# Side-chain swaps in a nanobody against a DUF1934 protein

The target is a DUF1934 domain-containing protein from Candidatus Borkfalkia ceftriaxoniphila, and the sequence used may be just one domain of it. Its binding site is formed by several β-strands and their connecting loops, with both hydrophobic and polar side chains.

Target sequence: MNDNRMKRVRVMLETRSDGGGETLDGKGGYEFRKSGSRLYFTADGASFELLTGNDLRIVRKGEVSYELRFCVGEPTECFIETPYGNIHAAVRTDSMQINCSPSHAEINVEYTLGIGGGSSAHSMRFAVLPYFNK

The binder is a nanobody with three variable loops, CDR1 to CDR3. Residues are numbered sequentially along each chain, not by an antibody scheme.

Starting nanobody: QVQLQESGGGLVQPGGSLRLSCAASGSLTVPQVFGWYRQAPGKQRELVAAILSPTNSNYADSVKGRFTISRDNAKNTVYLQMNSLKPEDTAVYYCTAWQIGRVYSYWGQGTQVTVSS

Backbone model:
């Protein structure tokens, strides 16, 4: 198996929840593999690492840190570290689209977090864009 | 866009009580984390209390048993009831909020609490 080198990329992350959304623009690296791709980027004091494969794993490190594992049809769990304390969430993957090629990636996930007796709907969209610098 | 506005600070004698309020405007949905931080002159900001979920609250050791955090979701307001106040509680108190799924915390402007004779 021949691995491509990590390509420098620009990454747009759009997050949404019941109360609104945010868009982040970051820089990082993208490595395409047929068995699963890796995307790493930083934006506004946080780092993100995505691993695609049989499931989707997203690791965020920053003021708030977590690891989310998404698998349609399989409940998963997330432990969210915040400056206020730790939050345990149940994760339900409602939909997931992973489109990766050697030059392009778009990853969409819709999910529900369950915490205590409440739940909330969320989405993340990652779009890999050409990195142009001078 | 979320804005936070604190109120209820003031001057109080040792052993007295104050209730701080923080009204959130804009869209904050559950589950949400609200917190109170304080900063005394020349000191680092410290977490005082937080509501992390409907069933989970956290307190700094220095305020346990004296302070109570609560919220009124209908008014989108978080409260800090401060009893048995001591001079070392003197600080600017800041309301914070974080919505799960967001990158940033939101911060209020602060309200001064002064405990002295």
């Amino acid at each position: 198996m021949n691995d491509n080198r990590m390509k420098r990329v620009r990454v747009m992350l759009e997050t949404r929840s019941d109360g609104g959304g945010e868009t982040l623009d970051g820089k990082g690296g993208y490595e395409f593999r047929k068995s699963g791709s890796r995307l790493y980027f930083t934006a506004d004091g946080a780092s993100f690492e995505l691993l695609t494969g049989n499931d989707l794993r997203i690791v965020r490190k920053g003021e708030v840190s977590y690891e989310l594992r998404f698998c349609v049809g399989e409940p998963t769990e997330c432990f969210i570290e915040t400056p206020y304390g730790n939050i345990h969430a149940a994760v339900r993957t409602d939909s997931m689209q992973i489109n990766c090629s050697p030059s392009h990636a778009e990853i969409n996930v819709e999910y529900t977090l369950g915490i205590g007796g409440g739940s909330s709907a969320h989405s993340m969209r990652f779009a890999v864009l050409p990195y142009f610098n001078k | 866009q979320v804005q936070l506005q604190e109120s209820g600070g003031g001057l109080v004698q040792p052993g007295g009580s104050l209730r701080l309020s923080c009204a959130a405007s804009g869209s904050l949905t559950v589950p949400q984390v609200f917190g109170w931080y304080r900063q005394a002159p020349g000191k680092q900001r410290e977490l005082v209390a937080a509501i992390l979920s409907p069933t989970n609250s956290n307190y700094a050791d220095s305020v346990k048993g004296r302070f109570t955090i609560s919220r009124d979701n209908a008014k989108n307001t978080v409260y800090l009831q401060m009893n048995s106040l001591k001079p070392e509680d003197t600080a600017v108190y800041y309301c914070t909020a974080w919505q799960i799924g967001r990158v940033y915390s939101y911060w209020g402007q602060g309200t001064q609490v002064t405990v002295s004779s």

All structures and outcomes here are computed predictions about the interface, not measurements. Each variant is built on the baseline, the best design up to that point, and compared with it.

1. G35A/A50Y/L52Y changes binder residues near target Y84. G35 in CDR1 grazes that ring, while A50 and L52 in CDR2 pack against it, L52 also reaching target G85 and I87. Predicted binding strength seems far lower than for the baseline. No reliable pose emerges, perhaps because the larger side chains crowd the space that Y84 occupies.

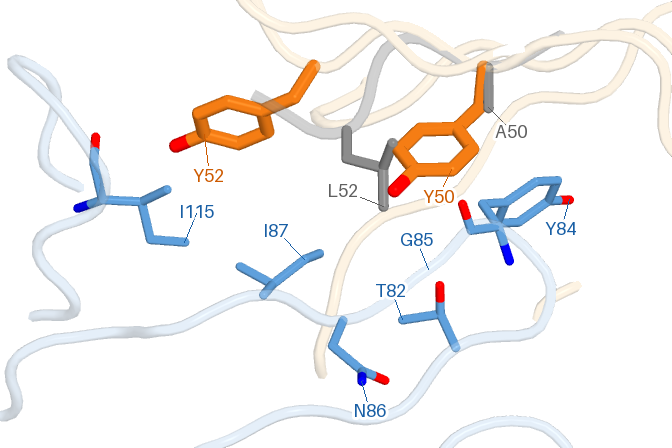
A50Y and L52Y are laid onto the earlier pose near target Y84, G85 and I87, with old side chains gray, new ones orange and target residues blue. The close-ups each come from a single predicted structure, whose polar contacts are dashed; some don't hold up in repeat predictions, and the text doesn't count them.

2. V30I/Y104F alters V30 in CDR1, which has no lasting target contact, and Y104 in CDR3, which brushes target E22. One would expect this variant to bind more weakly than the baseline. Its placement is uncertain, and the sparse original contacts do not explain why such conservative swaps cost anything.

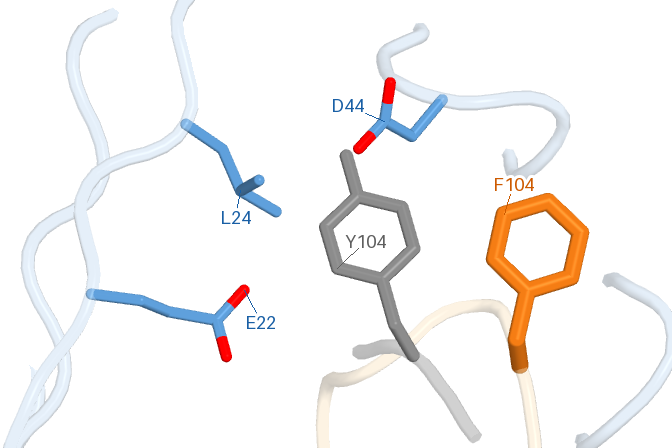
Y104F is shown with target E22, L24 and D44.

3. S27Y/T29Y puts two tyrosines into CDR1. S27 has no steady partner, while T29 hydrogen-bonds to the backbone of target G19. Introducing the pair lowers predicted affinity. The model finds no dependable pose, and bulky rings may fit poorly against this small target loop.

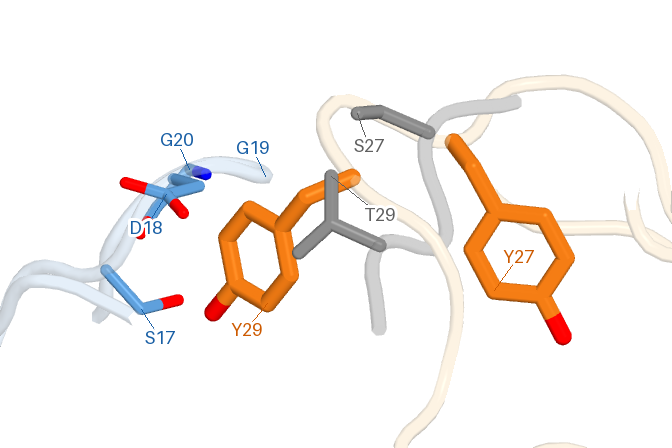
S27Y and T29Y are laid onto the earlier pose beside target S17, D18, G19 and G20.

4. P31L/N58P replaces P31 in CDR1, which makes no regular contact, and N58 in CDR2, which hydrogen-bonds to the backbone of target Y84. Computed binding strength seems higher, and this variant becomes the baseline. L31 likewise has no steady partner and P58 only skims Y84, but the pose shifts. Binder V30 now packs on target D18, binder Y37 moves from target Y84 to P83, and the backbone of binder A97 bonds to Y84. Removing one proline and adding another may change the binder's local shape, so the gain is probably indirect.

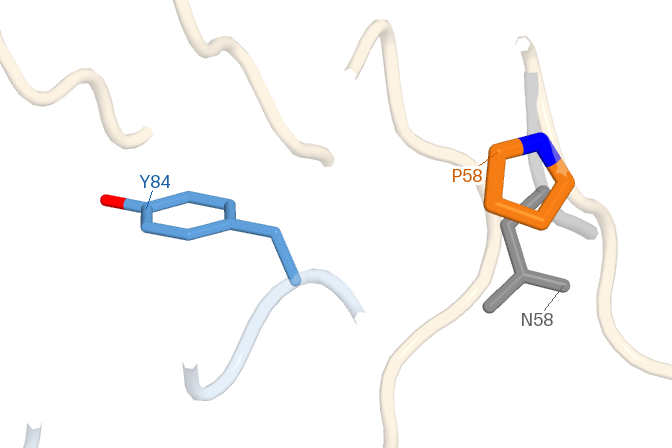
N58P is shown beside target Y84.

5. L52A/V103D changes two hydrophobic contacts. Binder L52 rests on target Y84, G85 and I87, while V103 in CDR3 packs on target L24 and makes backbone hydrogen bonds to E22 and R60. One would expect much weaker binding than for the baseline. No convincing pose forms. Alanine may be too short to keep the packing, and aspartate would bring a charge to a nonpolar contact, where shedding water is costly.

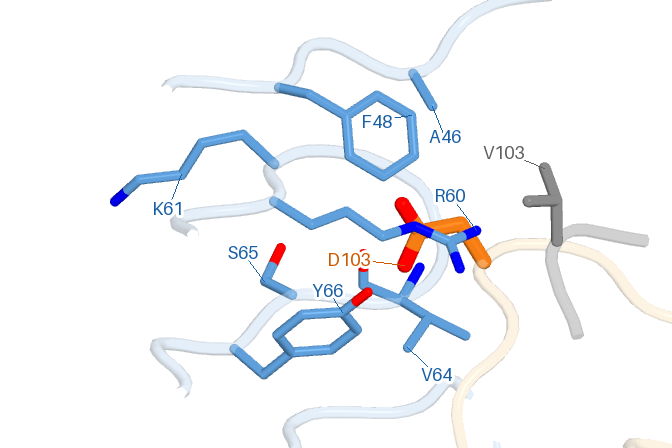
V103D is laid onto the earlier pose near target F48, R60, V64 and Y66.

6. L52T/R102G/V103I revisits those positions and adds R102 in CDR3, which hydrogen-bonds to target S17, G20 and R60 and packs on G21 and E22. Introducing these swaps raises predicted affinity, and all three are carried forward. T52 still packs on target Y84 and I87, while G102 retains only the backbone bond to R60. I103 keeps its backbone bonds and spreads across target L13, T15, E22, T23 and L24. Binder S53 also meets target I115, and binder Y106 bonds to E22, though binder Y104 leaves L24. Fuller packing by isoleucine, perhaps eased by a flexible glycine next door, is a plausible cause, but no swap is isolated.

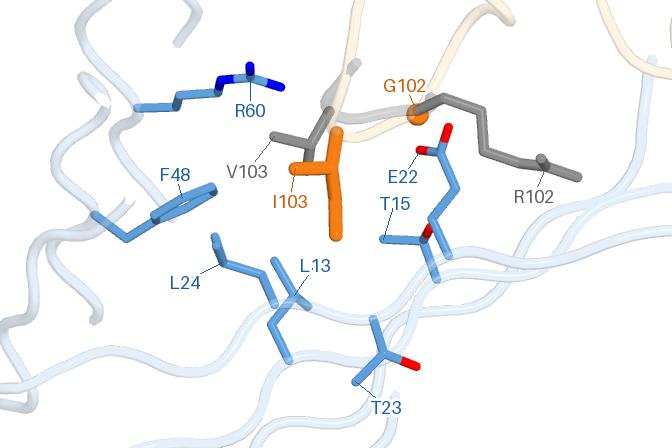
R102G and V103I are shown with target L13, T15, E22, T23, L24 and R60.

7. T55I/S105R changes T55 in CDR2, at the fringe of target G116, and S105 in CDR3, which hydrogen-bonds to target E63. Modelled binding strength seems lower than for the baseline. I55 finds no steady partner. R105 forms a salt bridge with target E63, a hydrogen bond to Y84 and a backbone bond to D44. However, binder T96 loses its bond to Y84, binder Y37 its bond to P83, and binder S53 its packing on I115. The new charge pair may not repay this rearrangement.

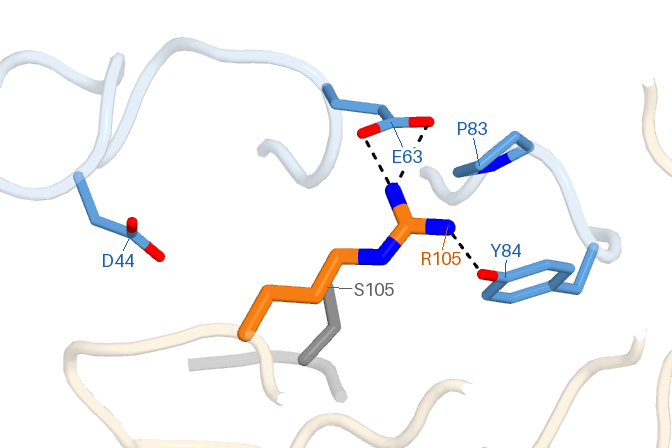
S105R is shown with target D44, E63, P83 and Y84.

8. P58Q/G101Y alters P58, lightly in contact with target Y84, and G101 in CDR3, which lies just against target T15, Y111, H122 and M124. One would expect this variant to bind far more weakly. It has no trustworthy pose. A glycine so closely surrounded probably leaves no room for a ring, although losing the proline may also matter.

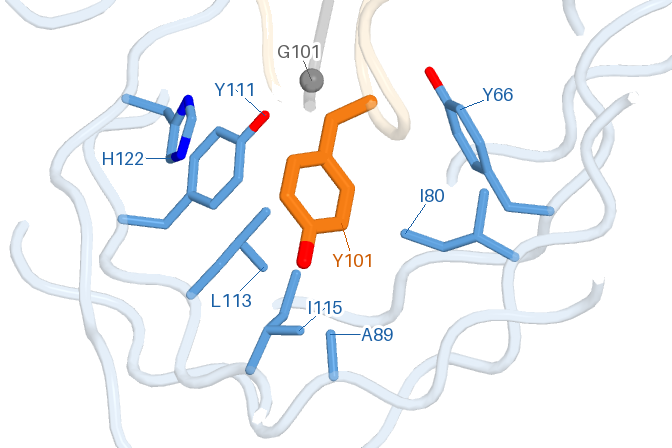
G101Y is laid onto the earlier pose among target Y66, I80, Y111, L113 and H122.

9. T96Q/S105M replaces two CDR3 hydroxyl residues. T96 packs on and hydrogen-bonds to target Y84, and S105 bonds to target E63. Introducing the pair raises predicted affinity, making this the new baseline. Q96 only grazes E63 and Y84, while M105 packs on target V64 and bonds through its backbone to D44. Binder I100 takes over from W98 against target I80, binder Y37 returns to Y84, and binder Y104 bonds to the backbone of T23. Arginine at 105 also made the D44 bond, so methionine's nonpolar contact may be the more useful feature, though the accompanying swaps differ.

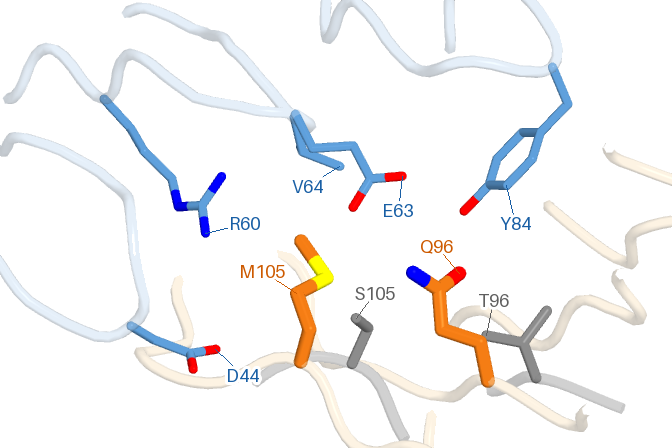
T96Q and S105M are shown with target D44, E63, V64 and Y84.

10. S27R/Q99F/G102R changes S27, which skirts target G19 to G21, and Q99 in CDR3, which hydrogen-bonds to target S17. Binder G102 has only faint contact with target T15, E22, F48 and Y66. Predicted binding strength seems lower than for the baseline. R27 and F99 make no stable contacts, while R102 bonds to target S17, G20 and R60. The pose shifts, bringing binder L31 onto target L113 and I115, but binder I100 leaves I80 and L113 and binder Q32 loses its bond to S120. The new contacts apparently do not make up for those displaced.

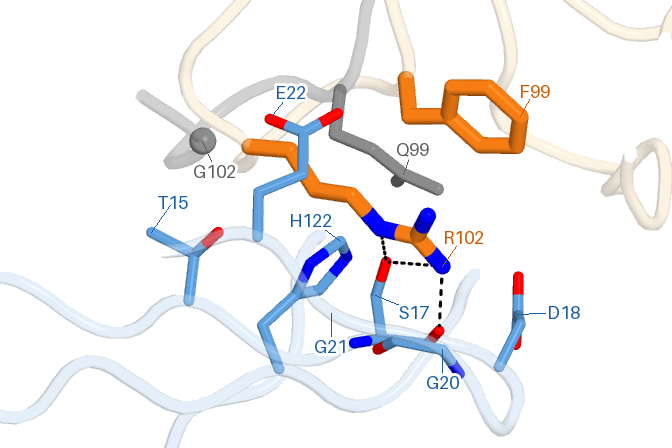
Q99F and G102R are shown with target S17, G20, G21 and E22.

11. T29S/T55G/Q96T shortens three lightly engaged binder residues: T29 near target D18 and G19, T55 near G116, and Q96 near E63 and Y84. One would expect weaker binding than for the baseline. S29 bonds to the backbone of target G19, G55 has no steady contact, and T96 regains its bond and packing with Y84. Binder W98 returns to target I80, but binder T52 comes off Y84 and M105 comes off V64. That lost packing may outweigh the restored hydrogen bonds.

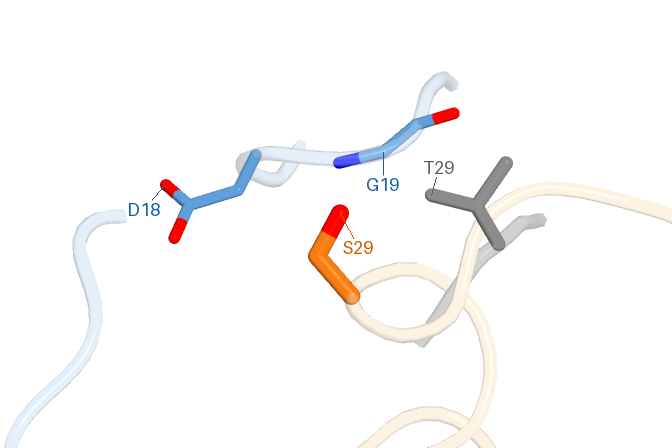
T29S is shown near target D18 and G19, with the old binder laid onto the new pose.

12. Q99R/Y104P changes Q99, the partner of target S17, and Y104, which packs on target E22 and D44, bonds to the backbone of T23 and uses its own backbone to bond to E22. Introducing these swaps sharply lowers predicted affinity. The complex cannot be placed with confidence. Proline lacks a backbone NH and could disrupt the pairing with this target strand, while arginine may be too long for the S17 contact.

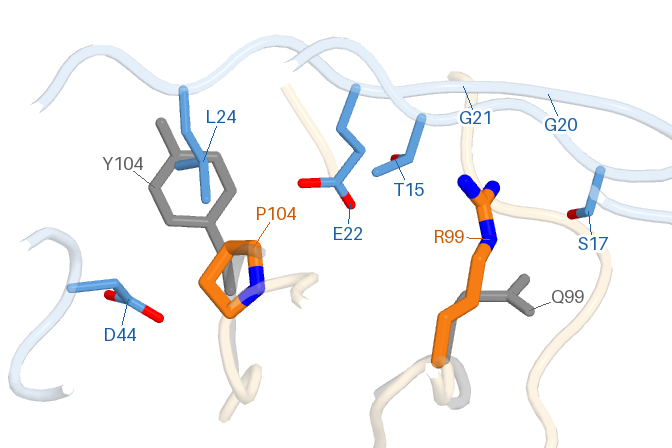
Q99R and Y104P are shown with target S17, E22, L24 and D44.

13. Q96T/W98L alters Q96, at the edge of target E63 and Y84, and W98 in CDR3, which packs on target V64 and T82 and hydrogen-bonds to Y84. Computed binding strength seems far lower than for the baseline. T96 bonds to Y84, and L98 packs on V64, T82 and Y84 but has no side-chain donor. The pose shifts, and binder Q32, T52 and Y104 lose contacts with target S120, Y84 and T23, respectively. The broad indole ring may be needed to seat the binder.

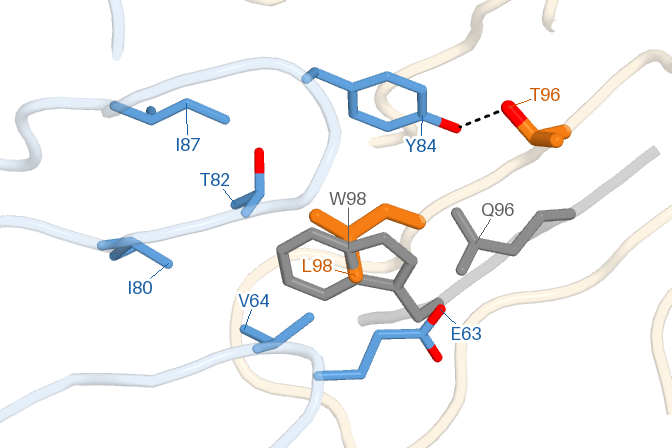
Q96T and W98L are shown with target E63, V64, T82 and Y84.

14. W98L/Y104R replaces the tryptophan lying against target V64, T82 and Y84 together with the tyrosine lying against target E22, T23 and D44. One would expect this variant to bind much less tightly. No credible pose results. Although arginine might seem suited to the acidic neighbours, their packing with the tyrosine ring may matter more, and the loss of tryptophan could also account for the drop.

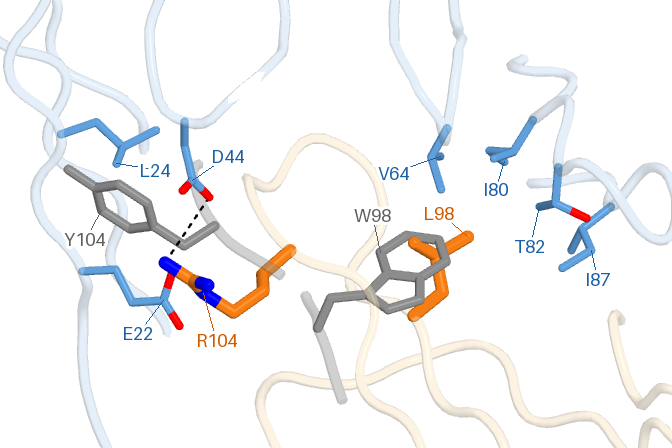
W98L and Y104R are shown with target E22, D44, V64 and T82.

15. S53R/I100L/Y106G changes S53 in CDR2, which brushes target I115 and G116, and two CDR3 residues. I100 packs on target I80, L113 and I115, and Y106 both packs on and bonds to target E22. Introducing the set greatly lowers predicted affinity. The pose is unresolved. Glycine removes the side chain that meets E22, arginine brings charge near a hydrophobic patch, and leucine branches differently from isoleucine, so any of them could be responsible.

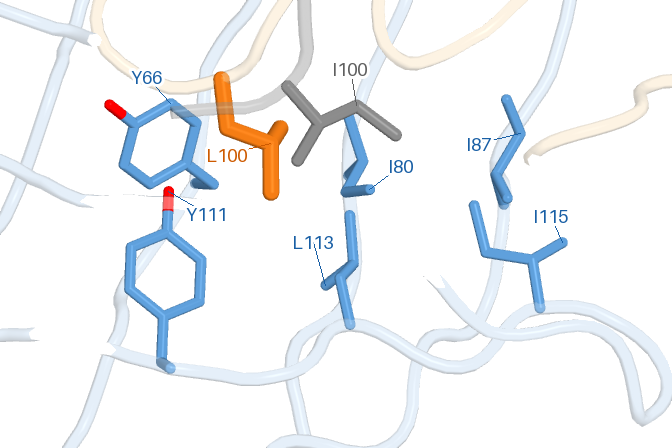
I100L is shown with target I80, I87, L113 and I115.

16. V33P/P58D alters V33 in CDR1, which packs on target Y84, and P58, which just reaches the same residue. Modelled binding strength seems far lower than for the baseline. No well-defined pose is found. Proline may distort CDR1, while aspartate gives up the rigidity at 58 and adds charge near the target ring.

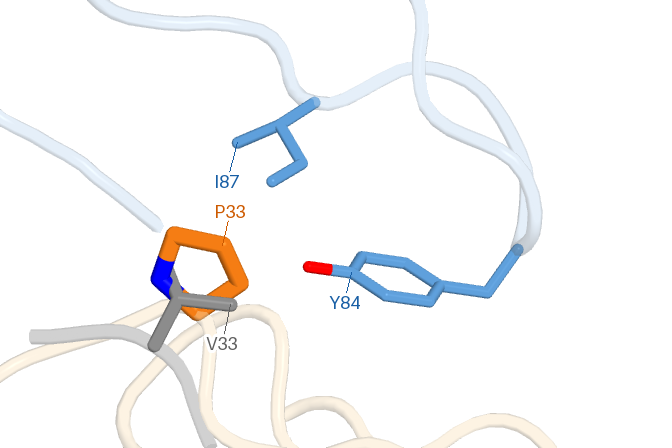
V33P is laid onto the earlier pose beside target Y84 and I87.

17. L28I/W98L changes L28 in CDR1, which packs on target G20 and E22, and W98, the partner of target V64, T82 and Y84. One would expect far weaker binding than for the baseline. Again the pose is unreliable. W98L has now accompanied a large predicted loss with three different partner swaps, which points to the tryptophan, although it is never changed alone.

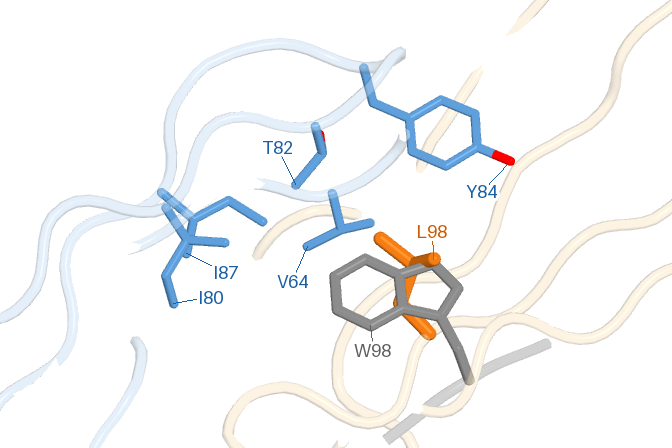
W98L is shown with target V64, I80, T82, Y84 and I87.

The best design overall is variant 9, which carries P31L/L52T/N58P/T96Q/R102G/V103I/S105M. It is predicted to bind far more strongly than the starting nanobody, and its interface is modelled with confidence.

Final sequence: QVQLQESGGGLVQPGGSLRLSCAASGSLTVLQVFGWYRQAPGKQRELVAAITSPTNSPYADSVKGRFTISRDNAKNTVYLQMNSLKPEDTAVYYCQAWQIGGIYMYWGQGTQVTVSS

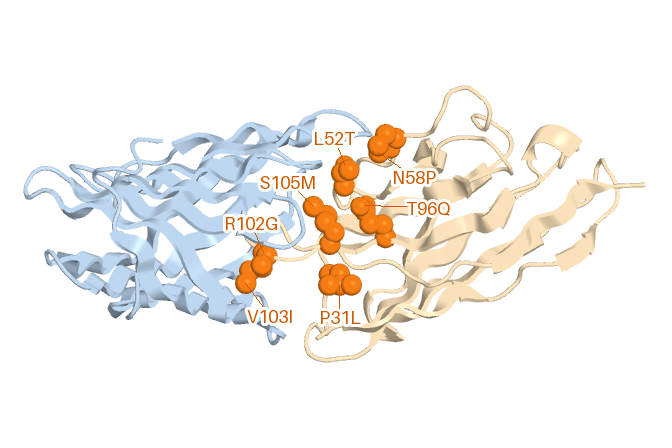
The whole final complex is shown with the target pale blue, the binder pale orange and side chains that differ from the start as orange spheres.

The predictions favor a binder that encloses target Y84 and lays CDR3 along the strand carrying target E22. Around Y84, they favor binder V33, framework Y37 and L47, a small residue at 50, and a modest branched one such as threonine at 52. Tryptophan at 98 supplies both a broad surface for target V64 and T82 and a hydrogen bond to Y84.

Along CDR3, the favored side chains are isoleucine at 100 for target I80, L113 and I115, isoleucine at 103 for L13 and T15, and methionine at 105 for V64. Glycines suit 101 and 102, and tyrosines at 104 and 106 lie against target E22, as does binder L28. Backbone bonds from binder 103 to 105 secure the loop, while binder Q32 and Q99 bond to target S120 and S17. Leucine at 31, proline at 58 and glutamine at 96 belong to the favored combinations despite little direct contact.

Because swaps come in groups, the warnings for individual positions are inferences. The predictions disfavor large rings at binder 50, 52 or 101, charge at 103, proline at 33 or 104, and a smaller residue at 98. They also give no reason to add a salt bridge or hydrogen bond when it displaces established packing.